The target was a STAS/SEC14 domain-containing protein from Ignavibacteria.

Target sequence: MPHISAYNSGLGIIETKYSGIVTFNEIVEFSSEVILTAIENDCFFTLGDYSEAEVEITTLEIYKMPKIIADKIAPLGIHPHKFKRAFVIAEHQKDFYFFETVTLNSGQNAKIFGTVEKARNWLLDK

Starting minibinder sequence: MSEEERERAAEKILDLLLRRLEERVDSEGFSSEEERREALHRLFSSKVPEVDRIMDRYLSSGSSSSSVSSVLRELLDVILSD

A model of the two together, with the target as the first chain:
Amino acid sequence: MPHISAYNSGLGIIETKYSGIVTFNEIVEFSSEVILTAIENDCFFTLGDYSEAEVEITTLEIYKMPKIIADKIAPLGIHPHKFKRAFVIAEHQKDFYFFETVTLNSGQNAKIFGTVEKARNWLLDK
Amino acid sequence: MSEEERERAAEKILDLLLRRLEERVDSEGFSSEEERREALHRLFSSKVPEVDRIMDRYLSSGSSSSSVSSVLRELLDVILSD
Repeated sequence: MPHISAYNSGLGIIETKYSGIVTFNEIVEFSSEVILTAIENDCFFTLGDYSEAEVEITTLEIYKMPKIIADKIAPLGIHPHKFKRAFVIAEHQKDFYFFETVTLNSGQNAKIFGTVEKARNWLLDK
Repeated sequence: MSEEERERAAEKILDLLLRRLEERVDSEGFSSEEERREALHRLFSSKVPEVDRIMDRYLSSGSSSSSVSSVLRELLDVILSD
């Protein structure tokens, strides 16, 4: 499952683009890379671009995801709310509206968009 | 019941809960998909703390072994309450 991740220093955003089929375990594994990159660059604005990927996760996996991510962040002495996370999801994968709900209720700042441009604008308050 | 079987049951329970929430929201007759999605979002959000408590108890295999039907009944009571 290929992914391309880069700290966009011009925008102050960590951007990761995914392709192919992306599973729950892969999202959890990749989140560790993004968290480390965030700390290394002192940047807590992240953009995950799944627009060309097929995300294959179950309802239970979506439900469990926010706690798993928070458990990765908390030992680092960083409150999970410090992250602002945008996700770009293709319209045919509308099932992810549930993910946004569960994540916001856990106190984590996340939102889903249909385009990279809208996601960047939200992250940058534009 | 094995951990794998509990997780499979939990998945089915969540699928049923979401379907029941969708049916409840759809009975309201919203004029746009955006309004429907926002209503579903708010309804589920209002129930999350109680759902989390019940699901954590079930998935964690604490000191009690709740039956699947008992957990489903508890969760349905939560999401159907006003």

All structures and changes in binding described here were computed predictions rather than measurements.

## Mutant 1

The binder replacements D15R, L18R and F44Y raised predicted affinity over the starting design, making this mutant the incumbent. R18 kept leucine's contact with target F98 and added a salt bridge and a backbone hydrogen bond to target D95. Y44 packed against target T101, V102 and N105, whereas phenylalanine had met F98 and T101. R15 lost aspartate's hydrogen bond to target T59. The new charge pairing may have helped, but no replacement was tested alone.

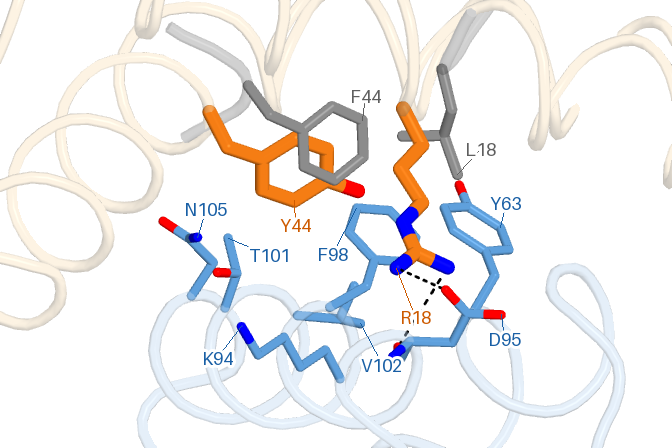
F44Y and L18R (old side chains gray, new orange) with target Y63, D95, F98, T101, V102 and N105 (blue). Each close-up shows one of several predicted models, with close polar atoms joined by dashes; a bond that most other predictions lack is treated as absent in the text.

## Mutant 2

E11D was predicted to be advantageous and was carried forward. Both acids hydrogen-bonded to the backbone of target T59 and L60, but aspartate packed against L60 instead of T58 and T59. The shorter side chain may have held the start of this target helix with less loss of flexibility.

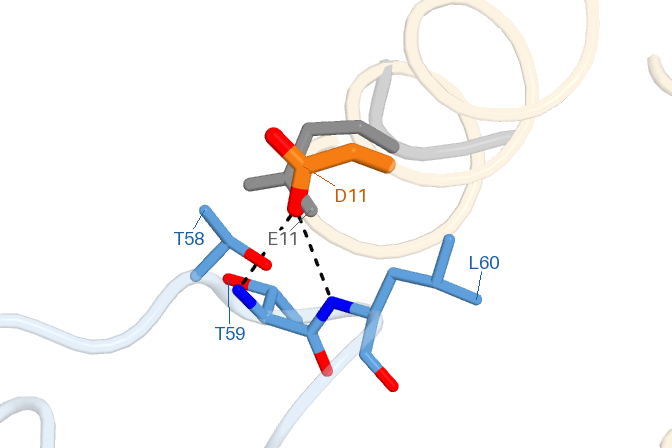
E11D beside target T58, T59 and L60.

## Mutant 3

With V48K, predicted affinity fell far below the incumbent's. Valine had made no consistent contact with the target, and the mutant could not be placed reliably, so the contacts did not explain the loss.

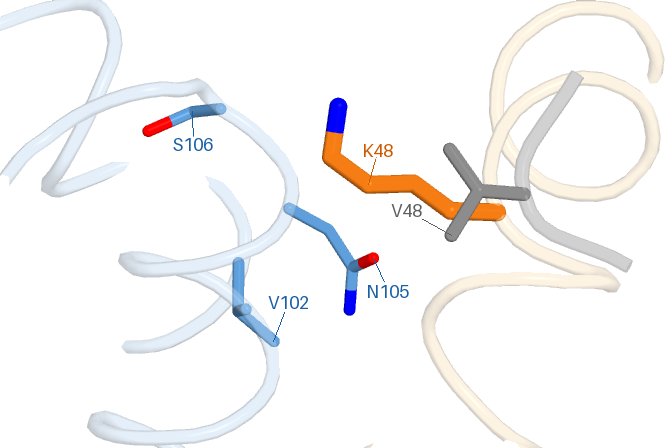
V48K overlaid on the incumbent's pose, with target V102, N105 and S106.

## Mutant 4

Together, L14F, E34Y and L40V were expected to hurt badly. F14 retained leucine's contacts with target T59, L60 and Y63 and also reached F98, while Y34 and V40 only grazed target K111 and T101, respectively. Binder E38 now lay near target E100. Repulsion between these acids, or crowding by the larger ring, may have outweighed the added packing.

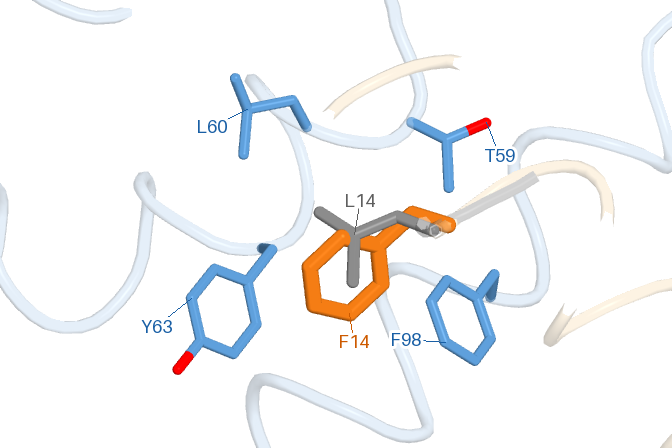
L14F with target T59, L60, Y63 and F98.

## Mutant 5

D11L with R18H was predicted to be severely damaging, and no reliable complex emerged. A leucine side chain cannot reproduce aspartate's hydrogen bonds to the target backbone. Histidine, shorter than arginine and mostly neutral, was also unlikely to preserve the salt bridge to target D95.

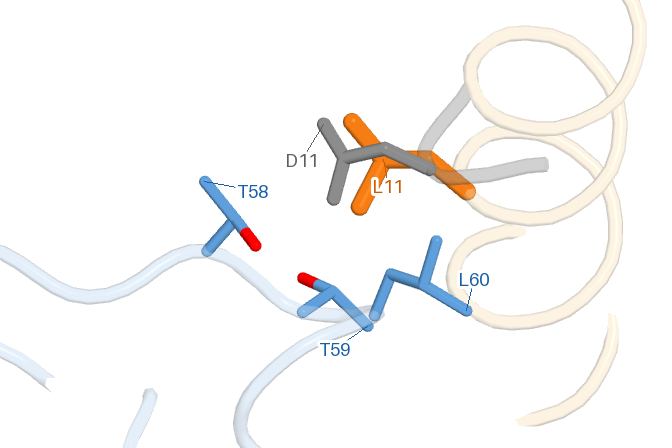
D11L near target T58, T59 and L60.

## Mutant 6

Predicted affinity fell with E7I and R37L. E7 had packed against target L60 and paired with target K64, whereas isoleucine merely brushed L60. L37 lost arginine's packing against target Y97. Either loss could have contributed.

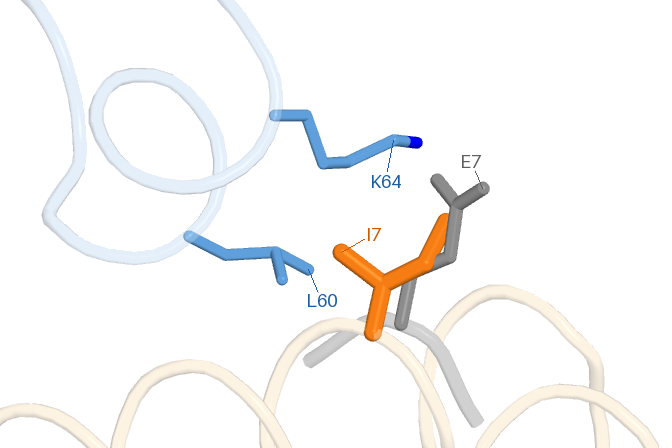
E7I with target L60 and K64.

## Mutant 7

Combining E7F, D11T and R15N lowered predicted affinity sharply and left the binding mode uncertain. The replacements removed the acid paired with target K64, the carboxylate bonded to the backbone of target T59 and L60, and the arginine resting on T59. Threonine, although polar, may have been a poor substitute for aspartate's charged group.

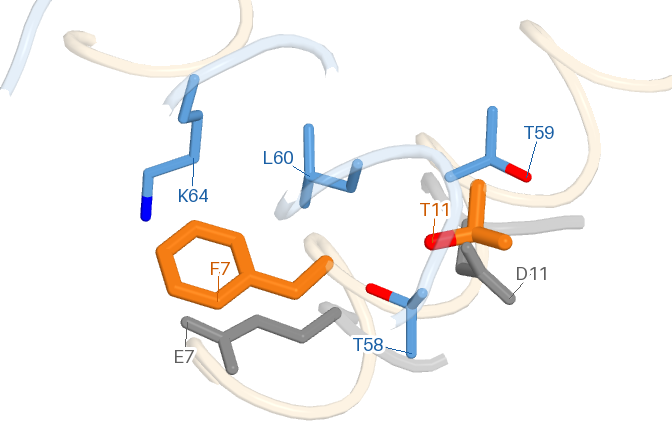
D11T and E7F with target T58, T59, L60 and K64.

## Mutant 8

D11Q, H41F and Y44N were jointly expected to hurt greatly, and the mutant had no dependable placement. In the incumbent, D11 had bonded to the target backbone, H41 had hydrogen-bonded to target N105, and Y44 had rested against target V102. Both contacting helices of the binder changed at once, so the cause could not be localized.

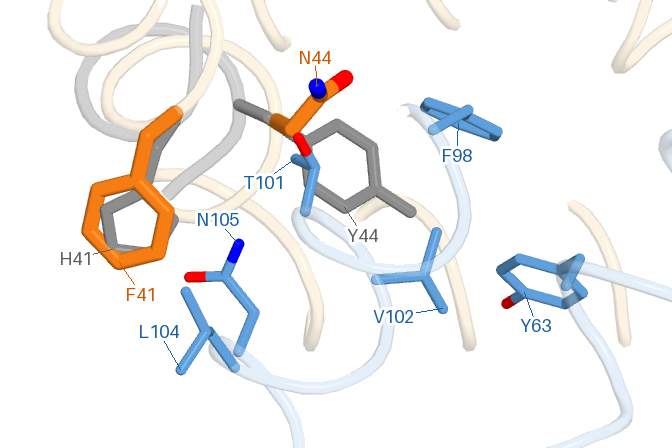
H41F and Y44N overlaid on the incumbent's pose, with target Y63, F98, T101, V102, L104 and N105.

## Mutant 9

L14T was predicted to be damaging. Threonine still touched target T59, L60 and Y63 and added a hydrogen bond to the L60 backbone, but binder E7 stopped packing against L60. The new bond apparently did not compensate for giving up leucine's larger nonpolar surface.

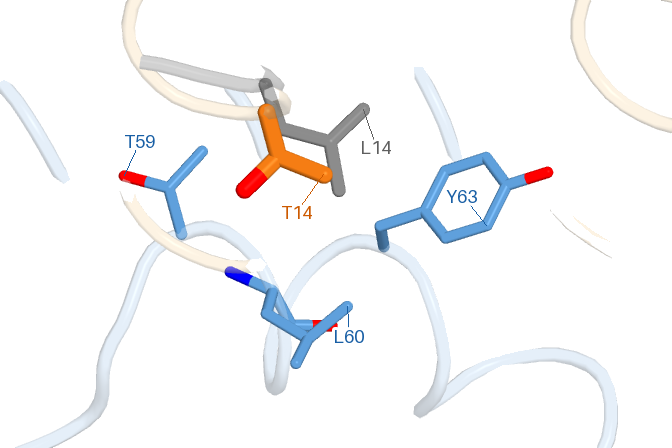
L14T among target T59, L60 and Y63.

## Mutant 10

Predicted affinity rose with E7L and V48K, and both were retained. L7 packed against target L60 without the former salt bridge to target K64. K48 reached target N105, where valine had lacked a stable partner, and binder H41 gained hydrogen bonds to target E100 and T101. Because V48K alone had been strongly unfavorable, the gain seemed to depend on L7, although the contacts did not show why.

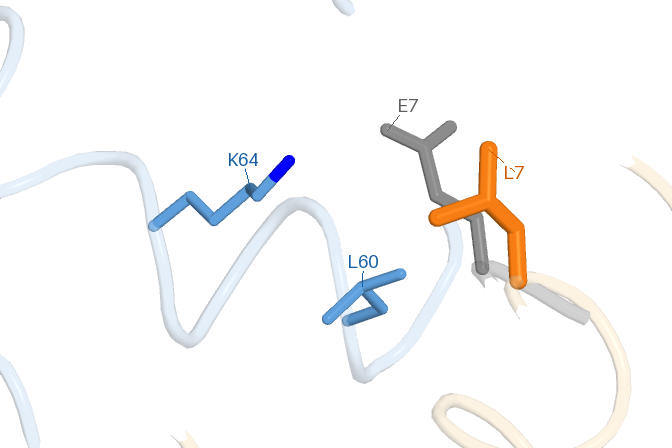
E7L beside target L60 and K64.

## Mutant 11

D11E and R18L, both returns to starting residues, caused a steep fall in predicted affinity. No trustworthy complex was obtained. Leucine could not supply arginine's hydrogen bond to the backbone of target D95, and glutamate lengthened the side chain facing target T59 and L60. The loss was consistent with the gains in mutants 1 and 2.

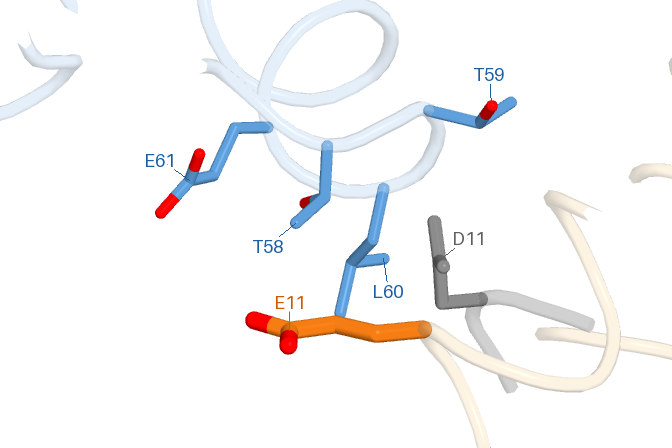
D11E with target T58, T59, L60 and E61.

## Mutant 12

R37M with Y44E was predicted to be highly damaging, leaving the binder's position unresolved. R37 had packed against target Y97, formed a salt bridge with target E100 and bonded to the backbone of target I112. Y44 had covered target F98, T101, V102 and N105. Placing a charge on that partly nonpolar patch was plausibly costly.

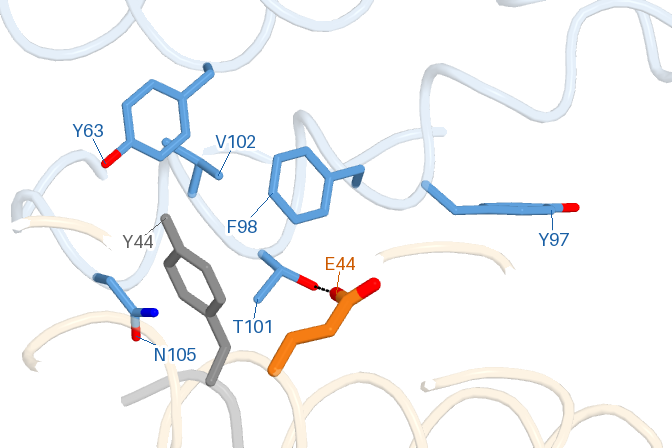
Y44E with target Y63, Y97, F98, T101, V102 and N105.

## Mutant 13

R37Q was predicted to be tolerated but did not displace the incumbent. Glutamine only skimmed target Y97 and T101, losing arginine's bonds to target E100 and I112. Those bonds therefore appeared dispensable, which pointed to Y44E as the likelier cause of the loss in mutant 12.

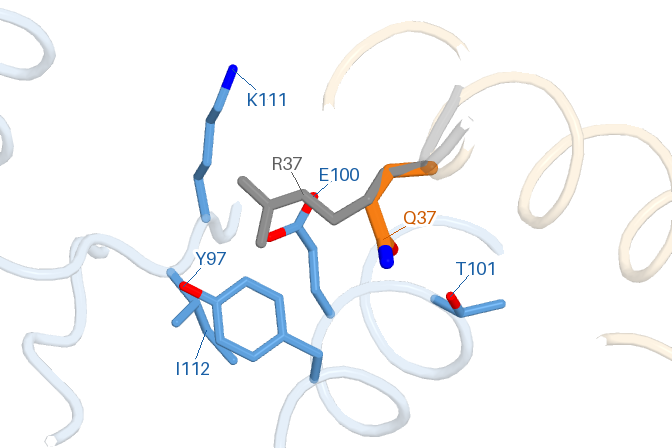
R37Q with target Y97, E100, T101, K111 and I112.

## Mutant 14

S45G was expected to help and became part of the incumbent. Serine had hydrogen-bonded to target N105, which glycine scarcely touched. The contacts did not account for the gain, although removing the side chain may have let the binder helix sit more comfortably against the target.

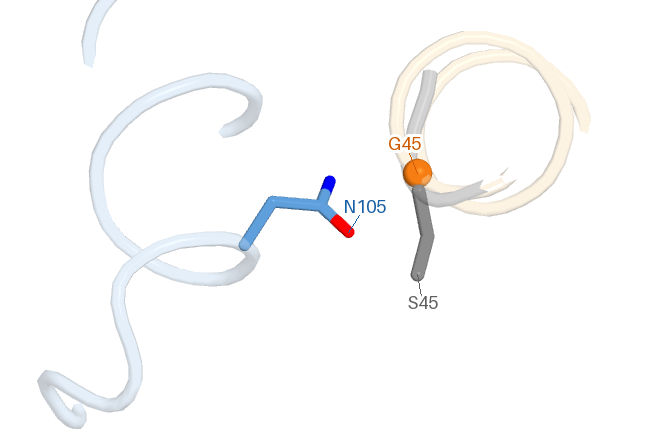
S45G beside target N105.

## Mutant 15

E34S left predicted affinity about the same and was not kept. Serine lost the salt bridge to target K111 and found no lasting partner. The ion pair probably contributed little, as is common when water competes for charged groups.

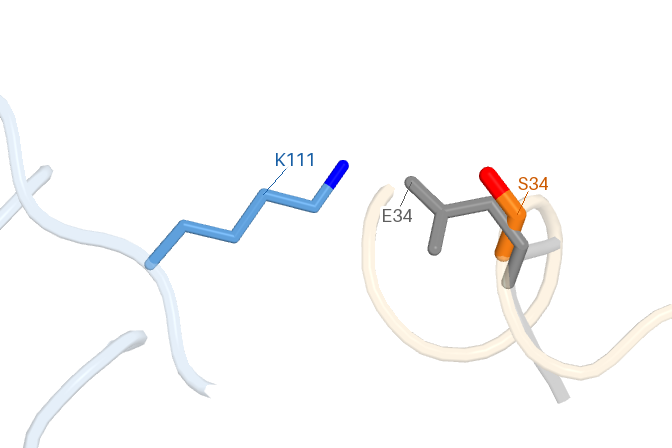
E34S near target K111.

## Mutant 16

S67D was predicted to be neutral, and the incumbent stood. Neither residue made a persistent target contact from this binder loop, in keeping with the lack of effect.

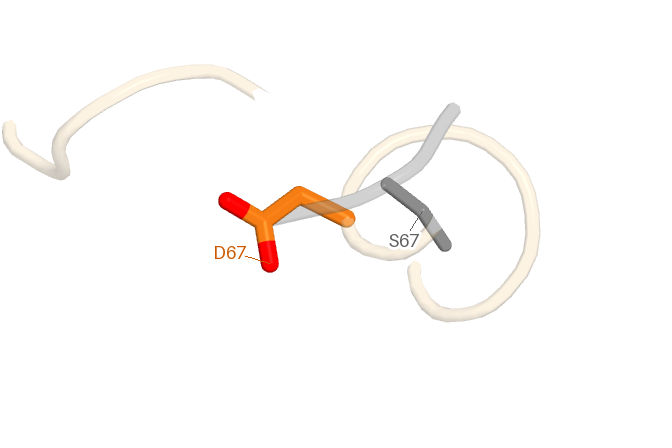
S67D, with no target residue close enough to be drawn.

## Mutant 17

Predicted affinity dropped steeply with D11Y, R37N and H41Q, and no convincing bound arrangement was found. Tyrosine put a bulky ring where aspartate had bonded to the target backbone, while glutamine replaced a histidine that had engaged target E100, T101, L104 and N105. Given the tolerance of R37Q, these were likelier causes than R37N.

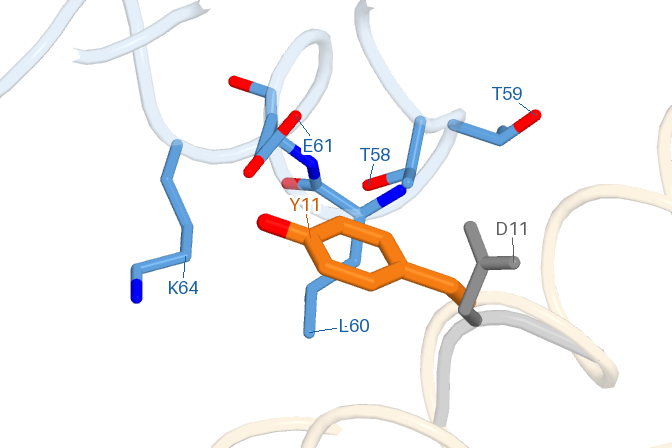
D11Y overlaid on the incumbent's pose, with target T58, T59, L60, E61 and K64.

## Mutant 18

The combination of L7R, L14S and E34V was expected to hurt severely and gave no reliable model of the complex. Both leucines had packed against target L60, and L14 also against target T59 and Y63. Making them polar probably mattered more than losing the salt bridge to target K111, which E34S had removed without evident cost.

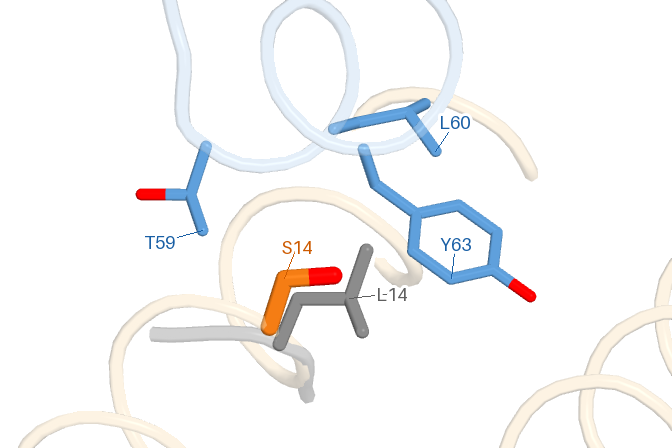
L14S overlaid on the incumbent's pose, with target T59, L60 and Y63.

## Mutant 19

With L40I, predicted affinity was essentially unchanged, and leucine was kept. Both isomers made only glancing contact with target T101, so their difference in branching presumably mattered little.

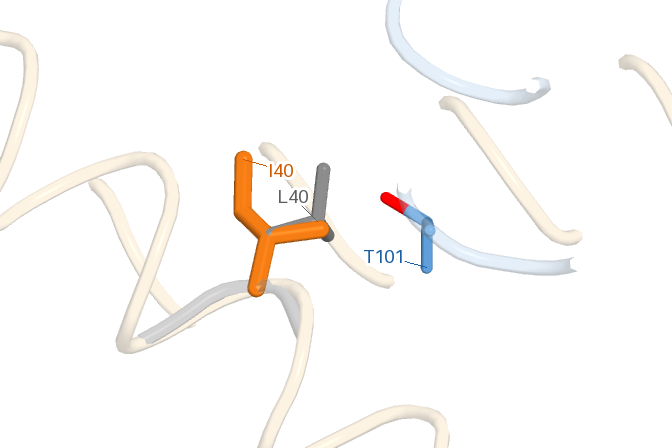
L40I next to target T101.

## Final design and target preferences

The best design was mutant 14, which carried E7L, E11D, D15R, L18R, F44Y, S45G and V48K. Its interface was modelled with confidence, and its predicted affinity was far above that of the starting design.

Final sequence: MSEEERLRAADKILRLLRRRLEERVDSEGFSSEEERREALHRLYGSKKPEVDRIMDRYLSSGSSSSSVSSVLRELLDVILSD

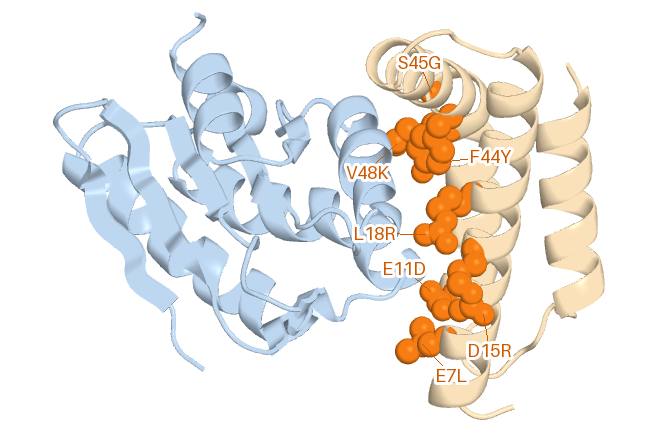
The final complex, with the target pale blue, the binder pale orange and side chains that differ from the start as orange spheres.

On the binder's first helix, the predictions favored aspartate at position 11, bonded to the backbone of target T59 and L60, flanked by leucines at 7 and 14 around target L60. Arginine at 18 suited target D95 and F98, although it was never tested alone.

On the second helix, they favored binder H41 and Y44 against the target helix spanning F98 to N105, with glycine at 45. The evidence for positions 41 and 44 came only from combined replacements, and lysine at 48 was favorable only alongside L7. Binder A10 met target L60, and binder D52 and M55 met target Y63, but these were never varied.

The predictions argued against replacing binder D11, making position 14 polar or aromatic, or putting a small polar or acidic residue at 44, although most such changes came in combination. Salt bridges from binder positions 34 and 37 were individually expendable, and an extra contact or hydrogen bond did not reliably raise predicted affinity.